The target is the HTH-type transcriptional regulator SarZ, from Bacillota.

Target sequence: MDKSLSMINEILVDIFKNILSIQHEYVVTRGEINVKNLSYTEMHTISAIGEDSSKSMSEVAKELGVTVGTLTIAINNLVKKGYVSRTKDQLDRRVVLITLTDKGKKVCRIHDEFHEKMVKATIDGLTKEEEEFLTKALWKLDCFIKDKGEEVVSRKG

Starting minibinder sequence: SSSSEERLKKIAAALLSLFMLSSGFQSYALTMEFGTPEEKKEARKLMKEILEEMIRILEEFAEENQ

The predicted pose of the binder on its target:
């Protein structure tokens, strides 16, 4: 029990560290752009905004599963760095809309490409039996996370 | 020996890789970077619970496939 639990935990930690590093290097290398000042989470925030014309702060915060306060800090940094811009909603000028700049759109496309390739590569490397187990494991984990997410939302709401 | 252990490692790597690409992990990471102290504390608690559940799921499968 102790050895098995320790081994699984060590594998998870090691994969976690390597994947974050590889994702960052992929965007830097494939994008041929200087993104030294972007964290991985900022790149994911850019992806959540997307190449669409605009989204409100509330819409993006809900999609990311964070508070508007947390998102505001991330958006402020991205605006300063030139990846995101803010505008006023023409229908309700109290609503702030956020959009990607051209620089932000390039990061978004490369980041989305990386995610798509990683998902495909993960699945392509599995046998049918392994895919079935992974599907069951993902379903169980999703149910667990949804139950925890409902608990957190209820406390805040 | 090598077949069973190697299969478990392969599935664990796949599960974690897909989880890290998920919105759930990204929510945690963003909160840890920019959240308030209270938000970070809640995010760490949730992530610990998720990782523990992931370990339980993988251990259950390993027992079923001996």
């Amino acid at each position: 029990m102790d050895k098995s639990l320790s081994m699984i935990n060590e594998i998870l930690v090691d994969i976690f560290k390597n994947i974050l590093s590889i994702q960052h290097e992929y965007v830097v290398t494939r994008g041929e752009i200087n993104v030294k000042n972007l964290s991985y989470t900022e790149m994911h925030t850019i992806s959540a905004i997307g190449e669409d014309s605009s989204k409100s702060m509330s819409e993006v915060a809900k999609e990311l599963g964070v508070t508007v306060g947390t998102l505001t800090i991330a958006i402020n940094n991205l605006v300063k760095k030139g990846y995101v811009s803010r505008t006023k909603d023409q229908l309700d000028r109290r609503v702030v809309l956020i959009t990607l700049t051209d620089k932000g759109k390039k990061v978004c496309r490369i980041h989305d490409e990386f995610h798509e390739k990683m998902v495909k590569a993960t699945i392509d490397g599995l046998t049918k039996e392994e895919e079935e187990f992974l599907t069951k494991a993902l379903w169980k984990l999703d149910c667990f996370i949804k139950d925890k997410g409902e608990e957190v939302v209820s406390r805040k709401g | 020996s090598s077949s069973s252990e190697e299969r478990l490692k392969k599935i664990a790597a796949a599960l974690l890789s897909l989880f890290m690409l998920s919105s759930g992990f990204q929510s945690y990471a963003l909160t840890m970077e920019f959240g308030t102290p209270e938000e970070k504390k809640e995010a760490r608690k949730l992530m610990k619970e998720i990782l523990e559940e992931m370990i339980r799921i993988l251990e259950e499968f390993a027992e079923e496939n001996q």

All structures and binding effects described here come from prediction, not measurement.

The first mutant has leucine in place of Gly24 and tyrosine in place of Phe34, both in binder helix 2. Gly24 has no steady target contact, while Phe34 rests against target Ile73 and Ala74. The predicted consequence for complex formation is a large loss, and the starting design remains the parent sequence, the one on which further mutants are built. No reliable bound structure emerges. Leucine may need more room than the glycine site offers, but the two replacements are not tested separately.

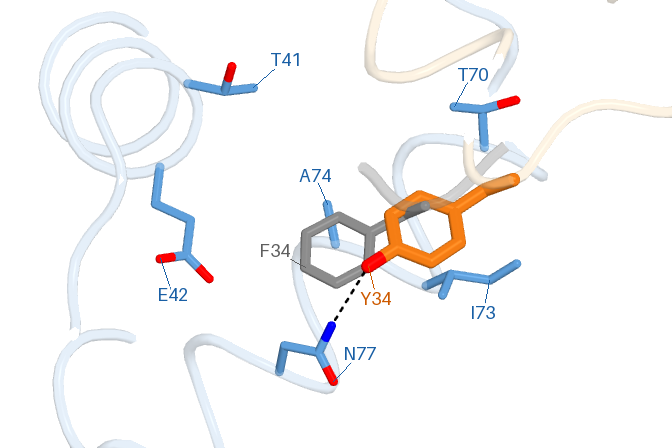
Tyrosine (orange) in place of binder Phe34 (gray), with target residues including Ile73, Ala74 and Asn77 in blue. These views use one predicted model apiece and draw its polar contacts as dashes; some don't hold up in repeat predictions, and the text doesn't count them.

Next come lysine in place of Gln26, which touches target His44, and tyrosine in place of Glu49, a helix 3 residue that touches target Phe144 and forms a salt bridge with target Lys148. By prediction, the pair probably makes little difference to binding, and it is not kept. Lys26 still meets His44, and Tyr49 lies against both of the glutamate's partners. Aromatic packing may compensate for the missing salt bridge.

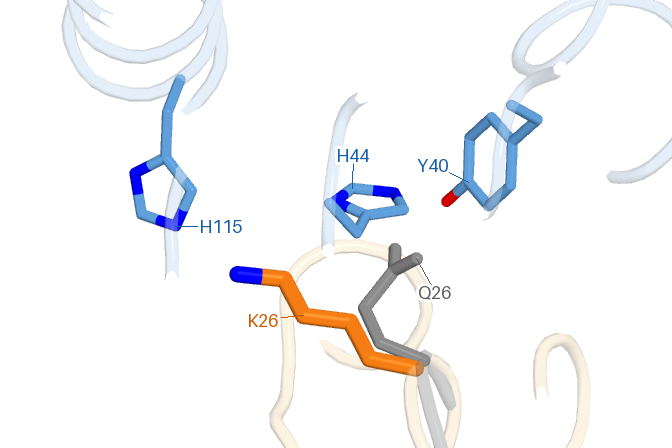
Lysine in place of binder Gln26, with target Tyr40, His44 and His115.

Another mutant has alanine in place of Gln26, beside target His44, and isoleucine in place of Phe34, beside target Ile73 and Ala74. In the model, these render the binder far less potent at binding, so the parent sequence stands. The complex is too uncertain for contacts to be read. Isoleucine branches close to the backbone and may substitute poorly for a flat ring, though the alanine could also contribute.

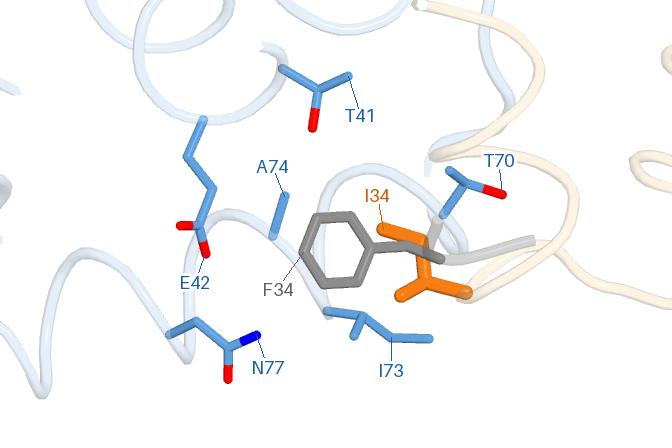
Isoleucine in place of binder Phe34, laid onto the parent's pose, with target Thr70, Ile73 and Ala74.

Now consider leucine in place of Ala14, which meets target Leu134 from helix 1, and isoleucine in place of Glu49, the partner of target Phe144 and Lys148. This mutant is predicted to bind more loosely and is dropped. Leu14 additionally reaches target Thr122 and Leu126, but binder Lys10 loses its hold on target Gly125 and Leu126, and Ile49 keeps only Phe144. The larger residue may displace its neighbor, while nothing evidently replaces the salt bridge.

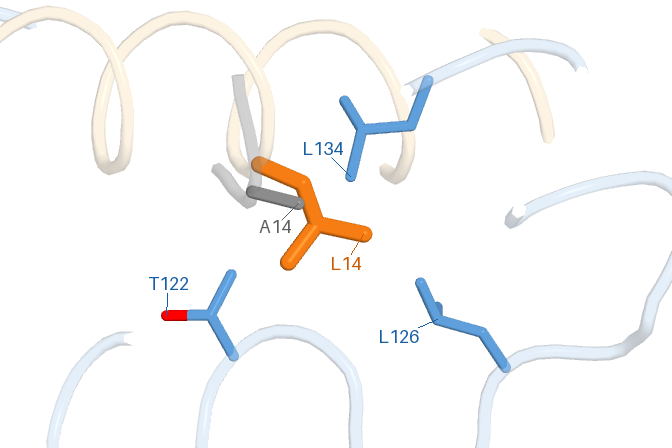
Leucine in place of binder Ala14, with target Thr122, Leu126 and Leu134.

The next mutant carries leucine in place of Met20, which lies against target Phe16, Ile19 and Leu20, and asparagine in place of Phe34, next to target Ile73 and Ala74. Our model estimates that binding is essentially unchanged, and the parent sequence stays. The new leucine gives up target Leu20, but its backbone hydrogen-bonds to target Tyr40. Asn34 meets target Thr70 and Ile73, suggesting that this partly polar patch does not require a ring.

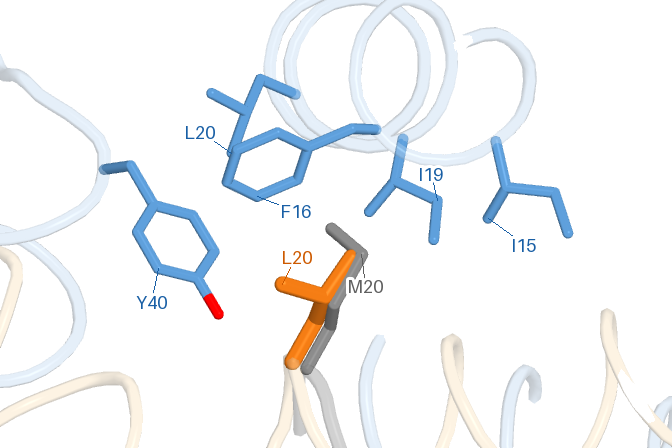
Leucine in place of binder Met20, with target Phe16, Ile19, Leu20 and Tyr40.

Tyrosine in place of Phe25 and arginine in place of Gln26 alter neighbors in helix 2. Phe25 contacts target Phe16 and Leu20, and Gln26 contacts target His44. The computed result for complex formation is a large loss, and neither replacement is kept. The binder cannot be placed with confidence, so contacts offer no explanation. A hydroxyl in a nonpolar site or the bulk of arginine could be responsible.

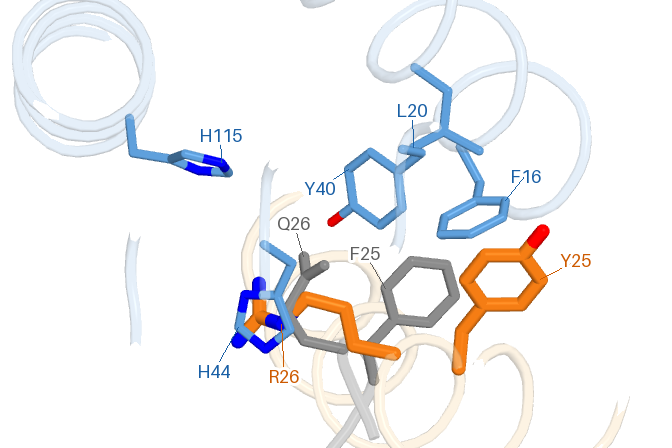
Tyrosine in place of binder Phe25 and arginine in place of Gln26, with target Phe16, Leu20, Tyr40 and His44.

Valine in place of Ser27 is paired with phenylalanine in place of Ile50. The serine hydrogen-bonds to the backbone of target Gly65, in a loop, and the isoleucine touches target Phe144 and Ile145. The prediction is that this pair probably impairs binding, and it is set aside. Val27 still touches Gly65 but has no hydroxyl to bond with it, while Phe50 trades Phe144 for target Leu141. Either the missing bond or the altered packing could explain the decline.

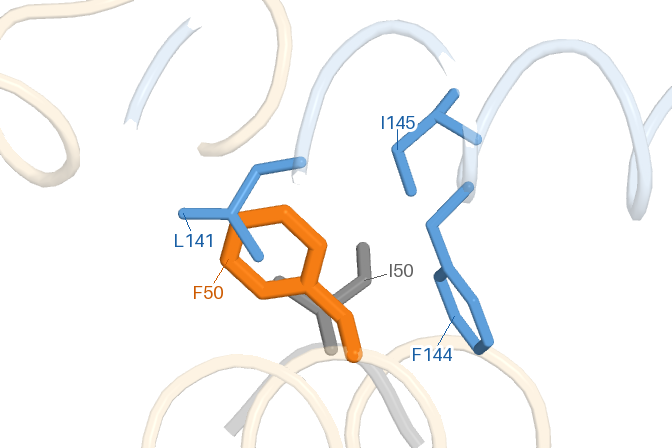
Phenylalanine in place of binder Ile50, with target Leu141, Phe144 and Ile145.

The following mutant has glutamine in place of Phe19, which contacts target Leu141 and Ile145, and glutamate in place of Ile57, which contacts target Ala137, Lys140 and Leu141. These are expected to render the binder less potent at binding, and the parent sequence is retained. Gln19 keeps only Leu141. Glu57 loses Leu141 but reaches target Phe133 and forms a salt bridge with Lys140. That charge pair apparently cannot repay the cost of putting polar groups against a largely hydrophobic surface.

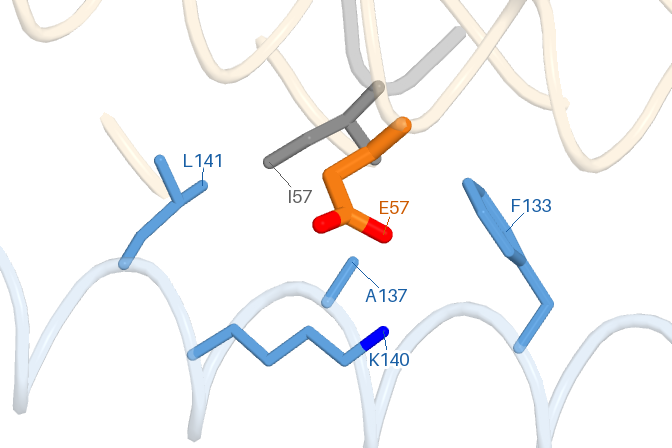
Glutamate in place of binder Ile57, with target Phe133, Ala137, Lys140 and Leu141.

Valine in place of Leu16 accompanies isoleucine in place of Leu30. Binder Leu16 sits among target Leu12, Ile15 and Phe16, and Leu30 against target Leu64 and Val66. As modelled, the mutant binds much like the parent sequence and is not adopted. Val16 falls short of target Phe16, whereas Ile30 keeps both partners and adds target Thr41. Both sites seem to accept modest changes in aliphatic shape.

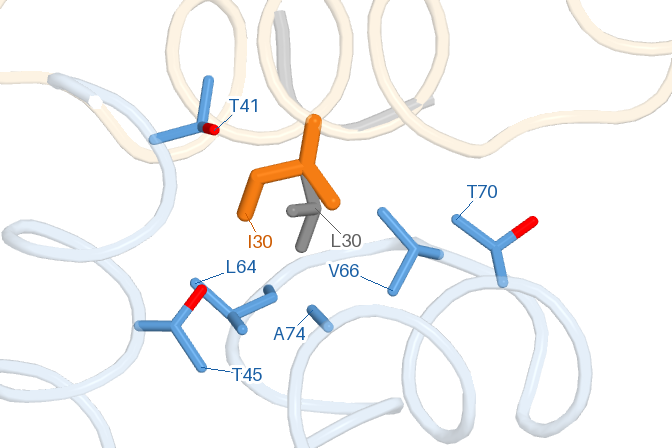
Isoleucine in place of binder Leu30, with target Thr41, Leu64 and Val66.

Next are serine in place of Gln26, beside target His44, and leucine in place of Ile55, which touches target Leu5, Ile8 and Leu12. Our model estimates no real change in binding, so the parent sequence stands. Ser26 hydrogen-bonds to target Tyr40 and His44, and Leu55 meets target Ser4 and Ile8. New hydrogen bonds may yield little because they replace bonds to water, or the shifted packing may offset them.

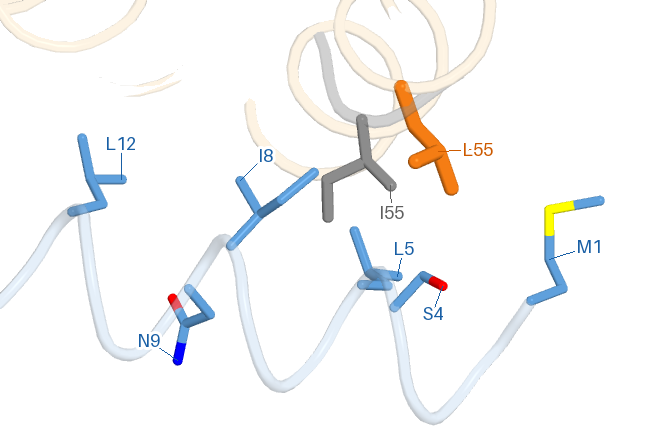
Leucine in place of binder Ile55, with target Ser4, Leu5, Ile8 and Leu12.

Two side chains shrink with valine in place of Leu30 and alanine in place of Ile57. The leucine touches target Leu64 and Val66, and the isoleucine target Ala137, Lys140 and Leu141. The predicted consequence for complex formation is no appreciable difference, and neither is carried forward. Val30 meets target Thr41 and Val66, and Ala57 only target Phe133. Bulk at position 57 thus appears dispensable, at least in this combination.

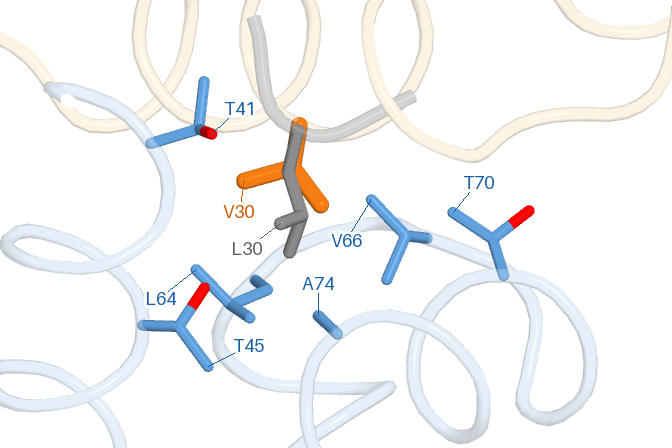
Valine in place of binder Leu30, with target Thr41, Leu64 and Val66.

Serine in place of Gln26, next to target His44, is now combined with tyrosine in place of Leu16, which contacts target Leu12, Ile15 and Phe16. According to the model, these probably make no difference to binding, and the parent sequence stays. Tyr16 touches only target Leu12, and Ser26 meets His44 without the hydrogen bonds seen earlier. The full set of contacts made by binder Leu16 again seems unnecessary.

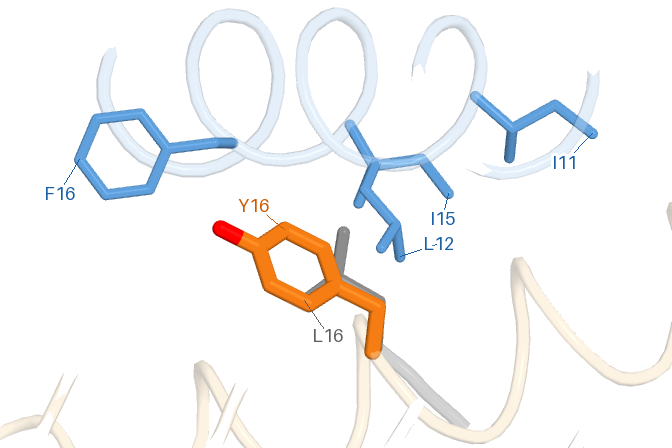
Tyrosine in place of binder Leu16, with target Ile11, Leu12, Ile15 and Phe16.

Another mutant joins tyrosine in place of Phe34, beside target Ile73 and Ala74, with phenylalanine in place of Leu51, a helix 3 residue with no steady target contact. Together they render the binder more potent in predicted binding, and this mutant becomes the parent sequence. Tyr34 preserves the ring's contacts, adds target Thr70 and hydrogen-bonds to target Asn77, while Phe51 just grazes target Leu12. The added hydroxyl is a plausible cause, though neither replacement is isolated. Since Tyr34 is accommodated here, suspicion for the first mutant's loss falls on binder Leu24.

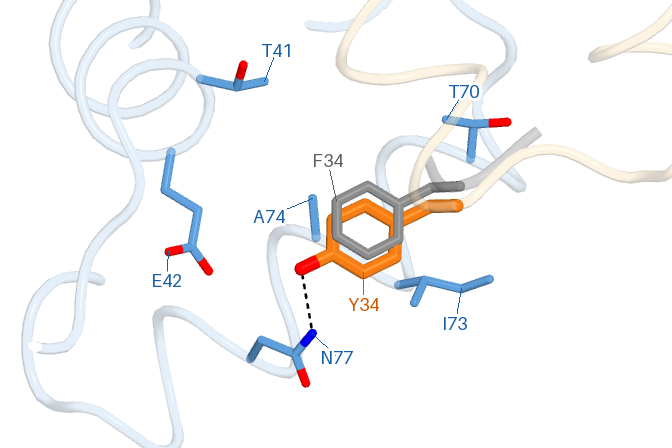
Tyrosine in place of binder Phe34, with target Thr70, Ile73, Ala74 and Asn77.

On this parent sequence come arginine in place of Phe19, now only lightly touching target Leu141 and Ile145, and glutamine in place of Glu53, which lies against target Leu141 and Phe144. The mutant is computed to bind more loosely and is discarded. Gln53 keeps both contacts, while Arg19 merely brushes Ile145. As with the earlier glutamine at position 19, a polar side chain seems ill suited to this hydrophobic patch, although removing the charge at 53 may also matter.

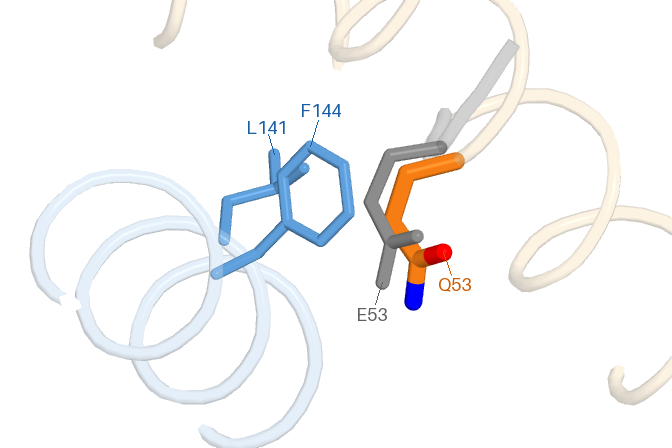
Glutamine in place of binder Glu53, with target Leu141 and Phe144.

Threonine in place of Ser27 comes with phenylalanine in place of Leu30. In the parent sequence, the serine hydrogen-bonds to the backbones of target Leu64 and Gly65, and the leucine touches target Thr41 and Val66. Our model estimates that the pair diminishes binding, so it is not kept. Thr27 retains only the bond to Leu64. Phe30 spreads onto target Leu64, Thr70, Leu71 and Ala74, but binder Gln26 loses its hydrogen bond to target Thr41. The ring may gain its contacts by pushing helix 2 out of position, or the branched threonine may fit the loop poorly.

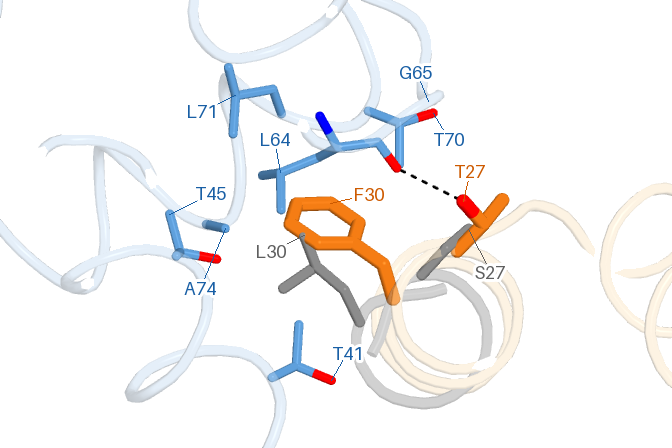
Phenylalanine in place of binder Leu30 and threonine in place of Ser27, with target Thr41, Leu64, Gly65 and Leu71.

Now take aspartate in place of Thr31, which grazes target Val66 and Thr70, and alanine in place of Ile55, which contacts target Ile8 and Leu12. The predicted consequence for complex formation is a gain, and both enter the parent sequence. Asp31 makes the same faint contacts, while Ala55 meets target Ile8 and Asn9. Elsewhere, binder Met20 and Phe25 reach target Tyr40 and binder Arg7 bonds to the backbone of target Gly125, although binder Lys10 loses its salt bridge to target Glu130. The smaller alanine may let the helices settle differently, but the credit belongs to the pair.

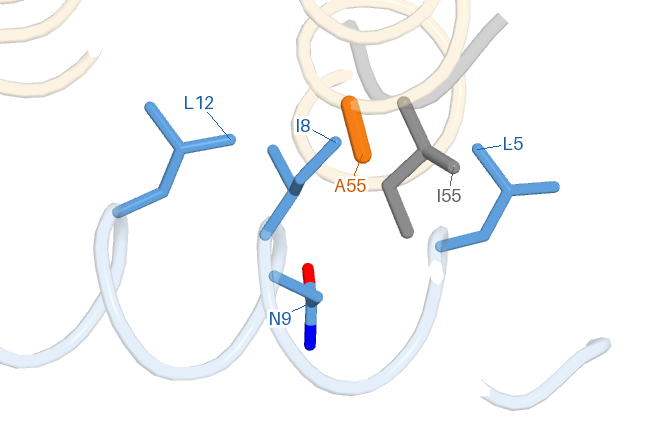
Alanine in place of binder Ile55, with target Leu5, Ile8, Asn9 and Leu12.

This mutant, carrying Asp31, Tyr34, Phe51 and Ala55, is the best design overall. It is predicted to bind better than the starting design, with a confidently modelled interface.

Final sequence: SSSSEERLKKIAAALLSLFMLSSGFQSYALDMEYGTPEEKKEARKLMKEIFEEMARILEEFAEENQ

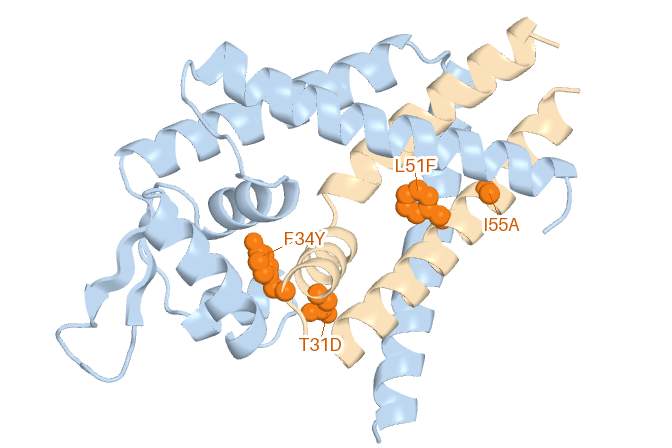
The whole final complex, with the target pale blue, the binder pale orange and the side chains that differ from the start as orange spheres.

The predictions favor a broad hydrophobic face with polar anchors at its edges. Binder Ile11, Leu15, Leu18, Phe19 and Ile50 cover nonpolar side chains from target Phe133 to Ile145. Binder Leu16, Met20, Phe25 and Phe51 gather around target Phe16, with Phe51 also touching target Leu12 and Val13 in the final complex. Binder Arg7, Glu49 and Glu60 complement the charges of target Glu130, Lys148 and Lys140, respectively.

In helix 2, the predictions favor a small hydrogen-bond donor at position 27 for the backbone of target Gly65, a medium aliphatic residue at 30, and a tyrosine at 34 that covers target Ile73 and Ala74 while bonding to target Glu42 and Asn77. The gains come in pairs, Tyr34 with Phe51 and Asp31 with Ala55, and binder positions 16, 20, 26 and 57 allow some variation.

The predictions disfavor polar or charged residues at binder position 19, branched ones at 27, and added bulk at 14, 24, 30 or 50. They strongly disfavor Ala26 with Ile34, and Tyr25 with Arg26. Each warning rests on paired replacements, so the blame on any single position remains an inference.